# Fitting a nanobody to ribonuclease P protein component 4

The target is ribonuclease P protein component 4 from Metallosphaera, or possibly one domain of it: MKRGAVLERAMKLIDMAVSEAFEGNLDLSREYVKLAVQYTSKARVKLPLKFKRKYCRKCLTPLIPGVTERRRVRSKILIRTCLVCGWIRRYDTRNKEKLEGRNRRRGRNKDRKKGTHGGSQGGNKETP

The starting binder is a nanobody (VHH): DVQLVESGGGSVQAGGSLRLSCAASGRIESFYTGAWFRQAPGKEREFVVAIYLKDGDTSYADSVKGRFTISVDNAKDTVYLQMNSLKPEDTAVYYCAAVIRSSGSPRYYAYWGLGTQVTVSS

In silico complex, binder last:
């Protein structure tokens, strides 16, 4: 499979994963993300940042605010927390071109007050 | 075992207000979050607001800050969205989402409503 076709399939898998997460099917959604990551890794291609930002890089759960992730702003820093595994990403809101791209800095992890709720990796993986 | 039903949608003139309700029914033990999403024709479903019930914290999309307010009435198992200063750009189907533990279940699950139409005329 050519690298361009692999990339297109991986992006489609991420969109399918997000759709399944909106339907509450988190186990299937994580499988789609896992496949997308495996395909791009084997073909040595990279997903665009827009797609990489759609899921938790630690547990592969699609990130949906108020459902699988918590968003809050403290001191002009956007803090995104995966509610399934507790992984935290921080973005400086004063640089809007980079808000959805990546963490340029990790501030203190003060929001680890409860961490992960001990979410199960078997079966249904929705854990607050 | 749990169902979410939205109500309160309708048509309103720009500058007006609407209050959406999202009633949860079934075997409900506790809420973890309440949230609202919206989808305009030809667009992806987008986040509007969430409330996190452990500490009462809220998160709003930039486009609705200062105009929209989320709240929860735990006695009625209902999530509300108060929408003020409505604009034509707010026209969409609004979906309720909540993360809920049902009675007898050890886990929280996400539930979604079927949506309610909001139309804002100039």

Residues are numbered sequentially along each chain, not by an antibody scheme. The target site combines helical residues (Asp15, Phe22, Leu26), loop residues (Ile64 to Val67, Leu83, Val84) and strand residues (Glu69, Arg70, Arg71, Arg72, Arg74). It thus offers both a nonpolar surface and a positively charged one, which the nanobody meets with its framework and its complementarity-determining loops, CDR1 to CDR3.

Every structure here, and every verdict on whether a swap strengthens, weakens or preserves binding, comes from computation rather than measurement. Each mutant is compared with the parent sequence, meaning the best design so far.

## 1. Asp57Ser

Asp57Ser is predicted to be severely damaging. In the parent sequence, this CDR2 aspartate forms a salt bridge with the target's Arg70. Serine is shorter and neutral, and the mutant has no reliably modelled binding position. A hydroxyl is probably a poor substitute for a negative charge beside an arginine-rich strand.

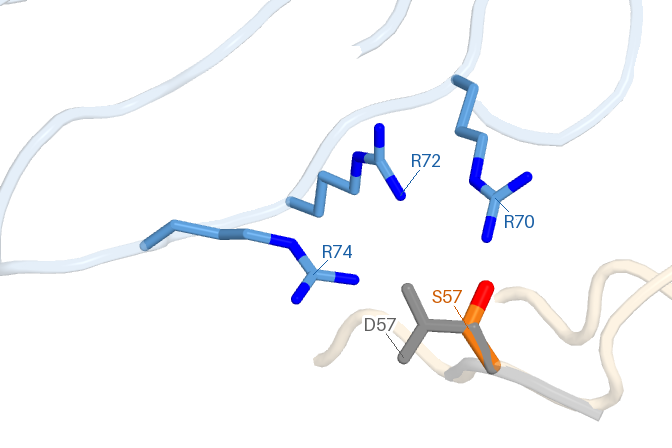
Asp57Ser is overlaid on the parent pose, with the old side chain in gray, the new one in orange, and target residues Arg70, Arg72 and Arg74 in blue. The close-ups each come from a single predicted structure, whose polar contacts are dashed; some don't hold up in repeat predictions, and the text doesn't count them.

## 2. Asp55Leu

Asp55Leu is predicted to diminish binding sharply. Asp55, also in CDR2, makes a second salt bridge to the target's Arg70. Leucine branches like aspartate but offers only hydrocarbon, and the docking becomes uncertain. Each aspartate appears to matter even while the other is present.

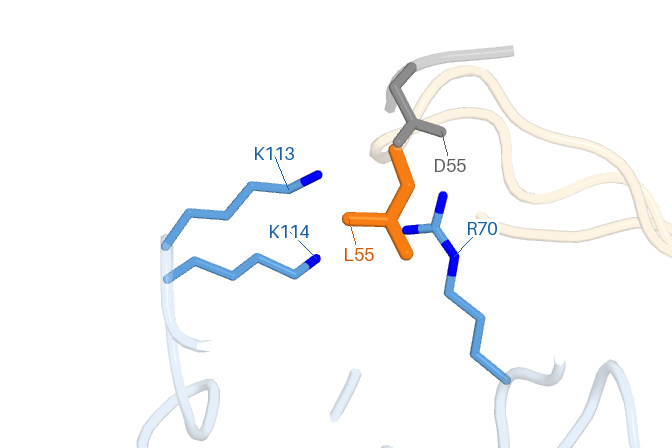
Asp55Leu is overlaid on the parent pose with target residues Arg70, Lys113 and Lys114.

## 3. Tyr52Leu

The prediction for Tyr52Leu is that it is very harmful. This CDR2 tyrosine rests against the target's Gly66 and Arg70, linking loop and strand. With leucine, no dependable arrangement emerges. A flat ring can lie along glycine backbone and an arginine side chain, which a shorter, branched group may cover poorly.

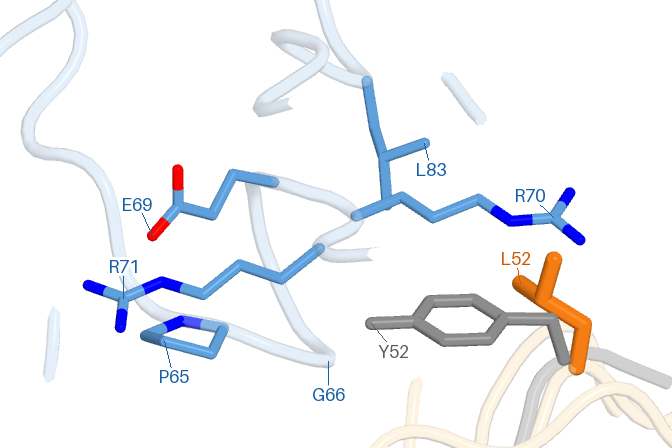
Tyr52Leu is overlaid on the parent pose with target residues including Gly66, Glu69 and Arg70.

## 4. Ala97Met

Ala97Met is predicted to be highly damaging. Ala97, at the base of CDR3, has no consistent contact with the target, yet methionine leaves the complex poorly defined. Lost contacts cannot explain this. The longer side chain may crowd the interface or the nanobody's own neighbouring residues.

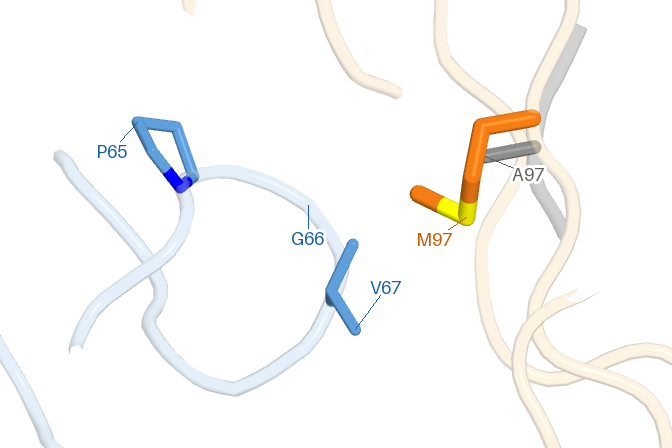
Ala97Met is shown with target residues Pro65, Gly66 and Val67.

## 5. Thr33Asn

Thr33Asn is predicted to be harmful. The CDR1 threonine sits against the target's Gly66, whereas the asparagine mutant cannot be placed with confidence. Glycine has no side chain, so a partner can approach its backbone closely. Asparagine remains polar but is slightly larger and differently shaped, which may spoil that fit.

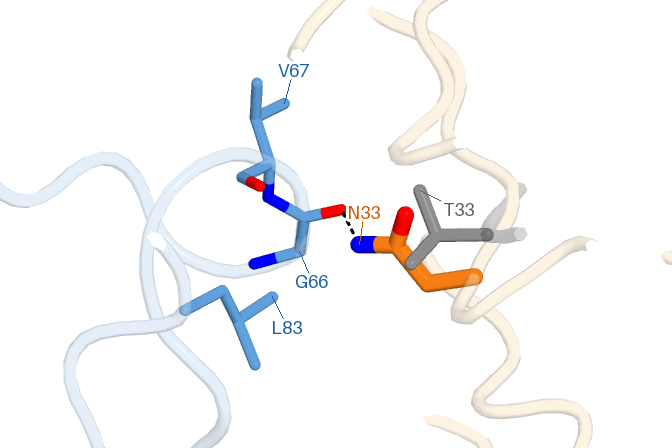
Thr33Asn is shown with target residues Gly66, Val67 and Leu83.

## 6. Tyr52Glu

A large drop in binding is predicted for Tyr52Glu. Glutamate might seem a natural partner for the target's Arg70, but it replaces the ring that touches both Arg70 and Gly66, and the modelled binding mode becomes unreliable. Together with the leucine mutant, this suggests that neither nonpolar character nor opposite charge replaces tyrosine's shape.

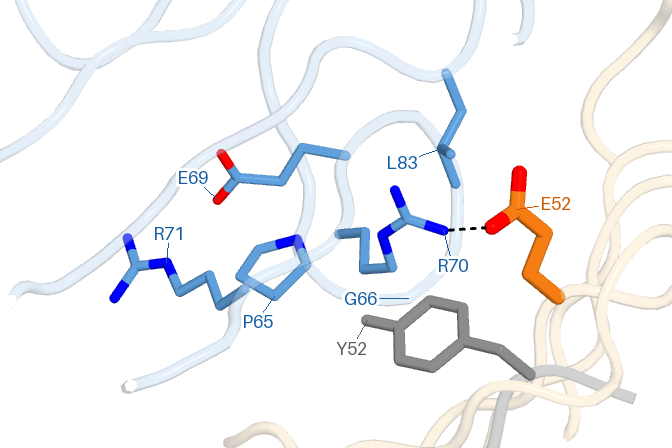
Tyr52Glu is shown with target residues including Gly66, Glu69 and Arg70.

## 7. Thr33Tyr

Thr33Tyr is predicted to diminish binding greatly. A bulky ring replaces the compact CDR1 residue that touches the target's Gly66, and the nanobody finds no clear seat. The penalty exceeds that for asparagine, as might be expected if space here is tight.

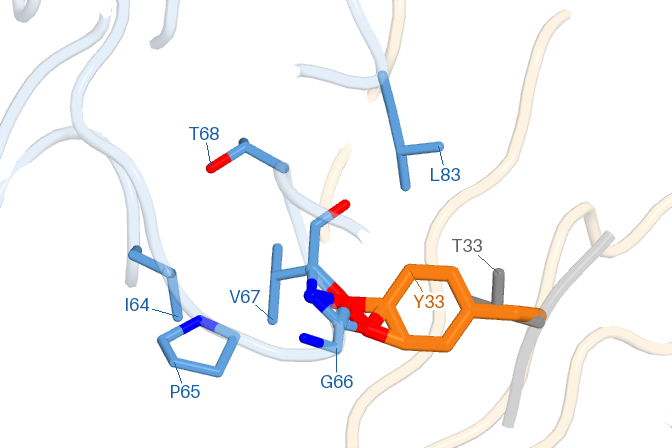
Thr33Tyr is shown with the target's Ile64 to Thr68 and Leu83.

## 8. Tyr109Thr

Tyr109Thr is predicted to be damaging. Neither residue at this CDR3 position holds a lasting contact with the target, although the nanobody shifts in the mutant. The contacts leave the result unexplained; perhaps the ring helps support the loop.

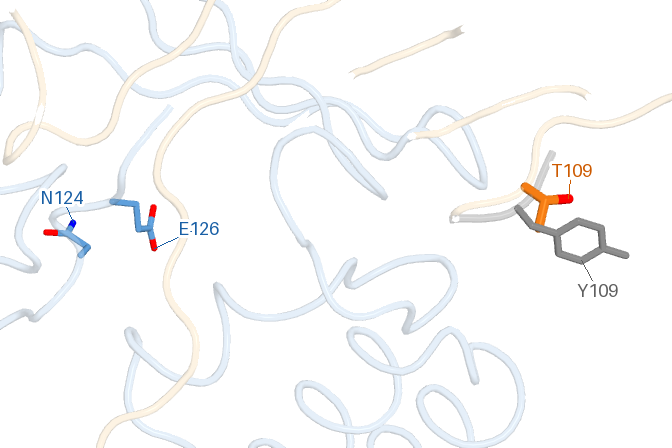
Tyr109Thr is shown with target residues Asn124 and Glu126.

## 9. Thr33Ile

For Thr33Ile, the predicted effect is harmful. Isoleucine keeps threonine's branching but exchanges its hydroxyl for a larger nonpolar group. The parent's contact with the target's Gly66 gives way to an uncertain placement. All three replacements at this position are larger than threonine, so crowding is a plausible shared cause.

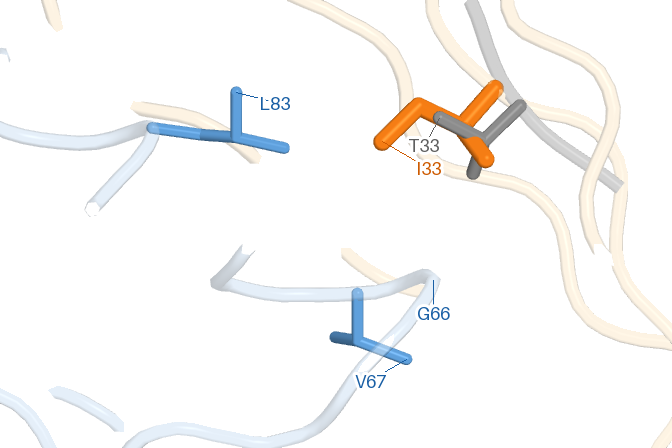
Thr33Ile is shown with target residues Gly66, Val67 and Leu83.

## 10. Arg107Ser

Arg107Ser is predicted to be tolerated, leaving binding about the same. The nanobody moves, but neither side chain at this CDR3 position consistently touches the target. Arginine's length and charge seem dispensable here. With no clear gain, the parent sequence stays unchanged.

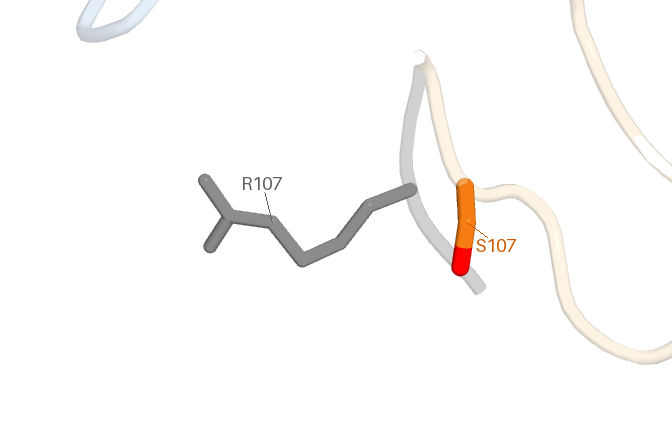
Arg107Ser is shown with the parent overlaid on the mutant's pose and no target residue near enough to draw.

## 11. Val99Ile

Val99Ile is predicted to be strongly damaging. In CDR3, Val99 makes a nonpolar contact with the target's Val67. Isoleucine adds just one methylene group, yet the mutant has no trustworthy docked position. The space may be too snug for even this conservative swap.

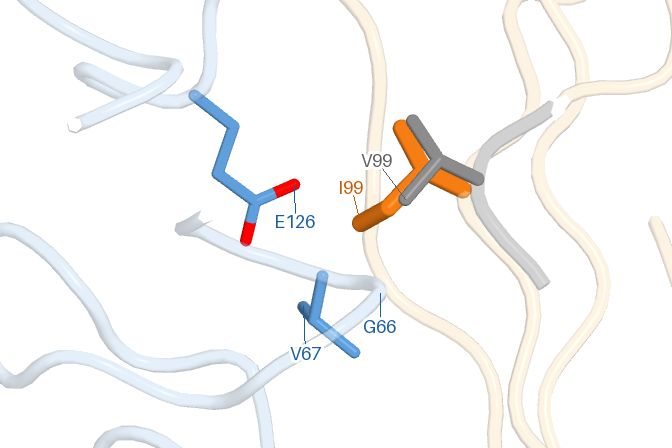
Val99Ile is overlaid on the parent pose with target residues Gly66, Val67 and Glu126.

## 12. Tyr109Lys

Tyr109Lys is predicted to diminish binding. Like tyrosine, lysine has no regular target partner here. The nanobody shifts, its Tyr32 leaves the target's Leu83, and its Glu44 approaches the like-charged Asp15 on the target. These changes may contribute, but since threonine also fares worse, losing the ring's support of CDR3 is a simpler shared inference.

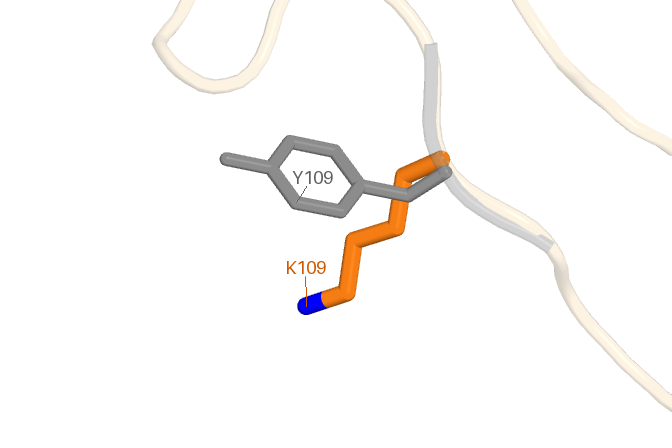
Tyr109Lys is shown with the parent overlaid on the mutant's pose and no target residue within drawing range.

## 13. Ser105Thr

Ser105Thr is predicted to be advantageous, and this mutant becomes the parent sequence. The CDR3 residue gains a methyl group and makes no persistent target contact before or after, but the nanobody repositions.

Its Glu44 gains a salt bridge to the target's Lys54, its Tyr52 hydrogen-bonds to the backbone of Glu69, and its Ser59 rests against Arg71. In exchange, the binder's Tyr32, Phe37 and Val99 lose contact with the target's Leu83, Ile64 and Val67, respectively. The benefit looks indirect, perhaps arising from threonine restricting the loop's shape.

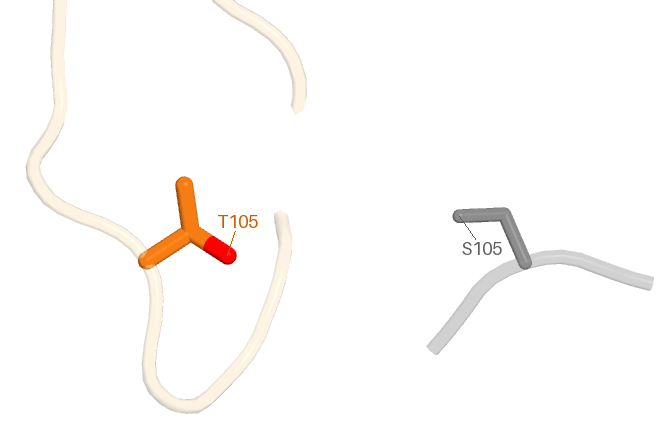
Ser105Thr is shown with the parent overlaid on the mutant's pose and no target residue close enough to include.

## 14. Tyr108Ile

Added to Ser105Thr, Tyr108Ile is predicted to boost binding, and the double mutant becomes the parent sequence. The CDR3 tyrosine lies against the target's Phe22, Glu23 and Gly24. As the nanobody shifts, isoleucine instead meets Val67 and Leu83, aliphatic partners well suited to a branched hydrocarbon.

The binder's Tyr32 regains the target's Leu83, and its Phe37 gains contacts with Ile64 and Val67. The binder's Glu44 loses its salt bridge to Lys54, and Tyr52 loses hydrogen bonds to the backbone of Gly66 and Glu69. Better nonpolar packing apparently outweighs these polar losses.

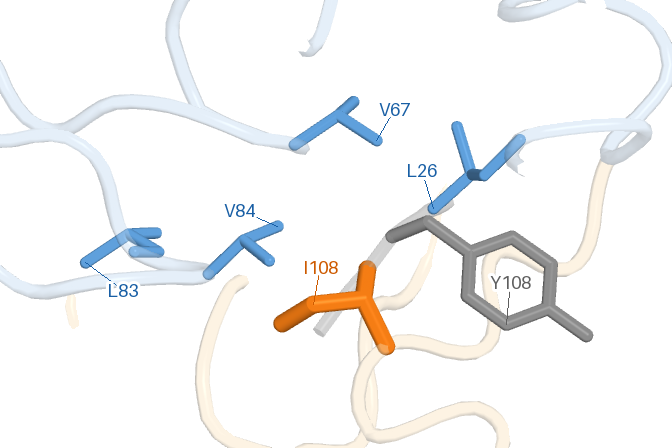
Tyr108Ile is shown with the parent overlaid on the mutant's pose, beside target residues Leu26, Val67, Leu83 and Val84.

## 15. Val99Thr

Val99Thr is predicted to be harmful, so the parent sequence keeps valine. Threonine has nearly the same shape and still touches the target's Val67, but the binder's Ile108 loses its contact with that residue. A hydroxyl probably disturbs this nonpolar cluster. Taken with the isoleucine mutant, the result suggests that both size and nonpolar character matter at position 99.

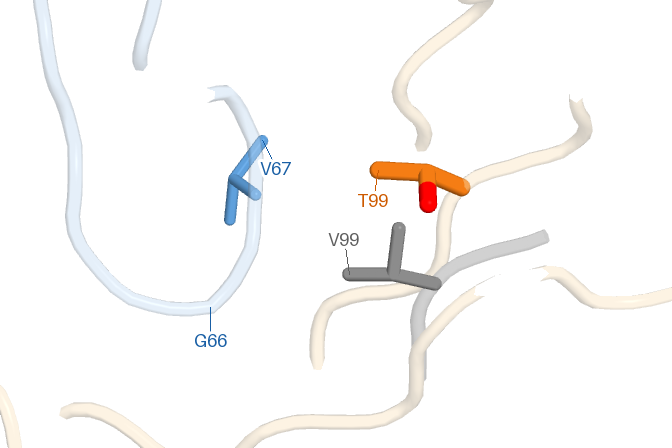
Val99Thr is shown with target residues Gly66 and Val67.

## The best design

The best design is Ser105Thr/Tyr108Ile, with a confidently modelled interface and much better predicted binding than the start: DVQLVESGGGSVQAGGSLRLSCAASGRIESFYTGAWFRQAPGKEREFVVAIYLKDGDTSYADSVKGRFTISVDNAKDTVYLQMNSLKPEDTAVYYCAAVIRSSGTPRIYAYWGLGTQVTVSS

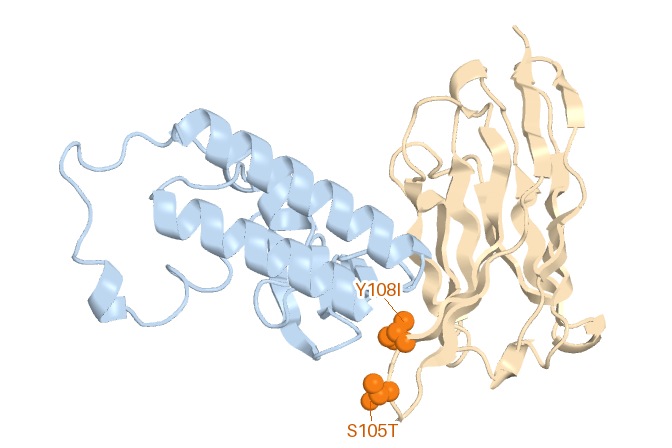
The whole complex is shown with the target in pale blue, the binder in pale orange, and the Ser105Thr/Tyr108Ile side chains as orange spheres.

## What this target wants from a binder

The predictions favor acidic residues at binder positions 55 and 57. In the best design, both aspartates pair with the target's Arg70, and Asp57 also reaches Arg72 and Arg74. Next to the target's Gly66, they favor tyrosine's ring at binder position 52 and a compact threonine at 33, which hydrogen-bonds to the glycine backbone.

On the nonpolar surface, they favor valine at binder position 99 against the target's Val67, and isoleucine at 108 against Val67 and Leu83. The binder's Tyr32 and Arg101 also engage Leu83, while framework residues Phe37, Arg45, Phe47 and Trp112 together cover the target's Phe22, Ile64, Pro65 and Val67. These six binder positions are not varied, so their preferences remain open. Away from direct contact, the predictions favor threonine at 105 and tyrosine at 109, and accept serine at 107.

The swaps to avoid, by these predictions, are those that neutralize either aspartate, remove the ring at 52 or 109, add bulk at 33, 97 or 99, or make position 99 polar.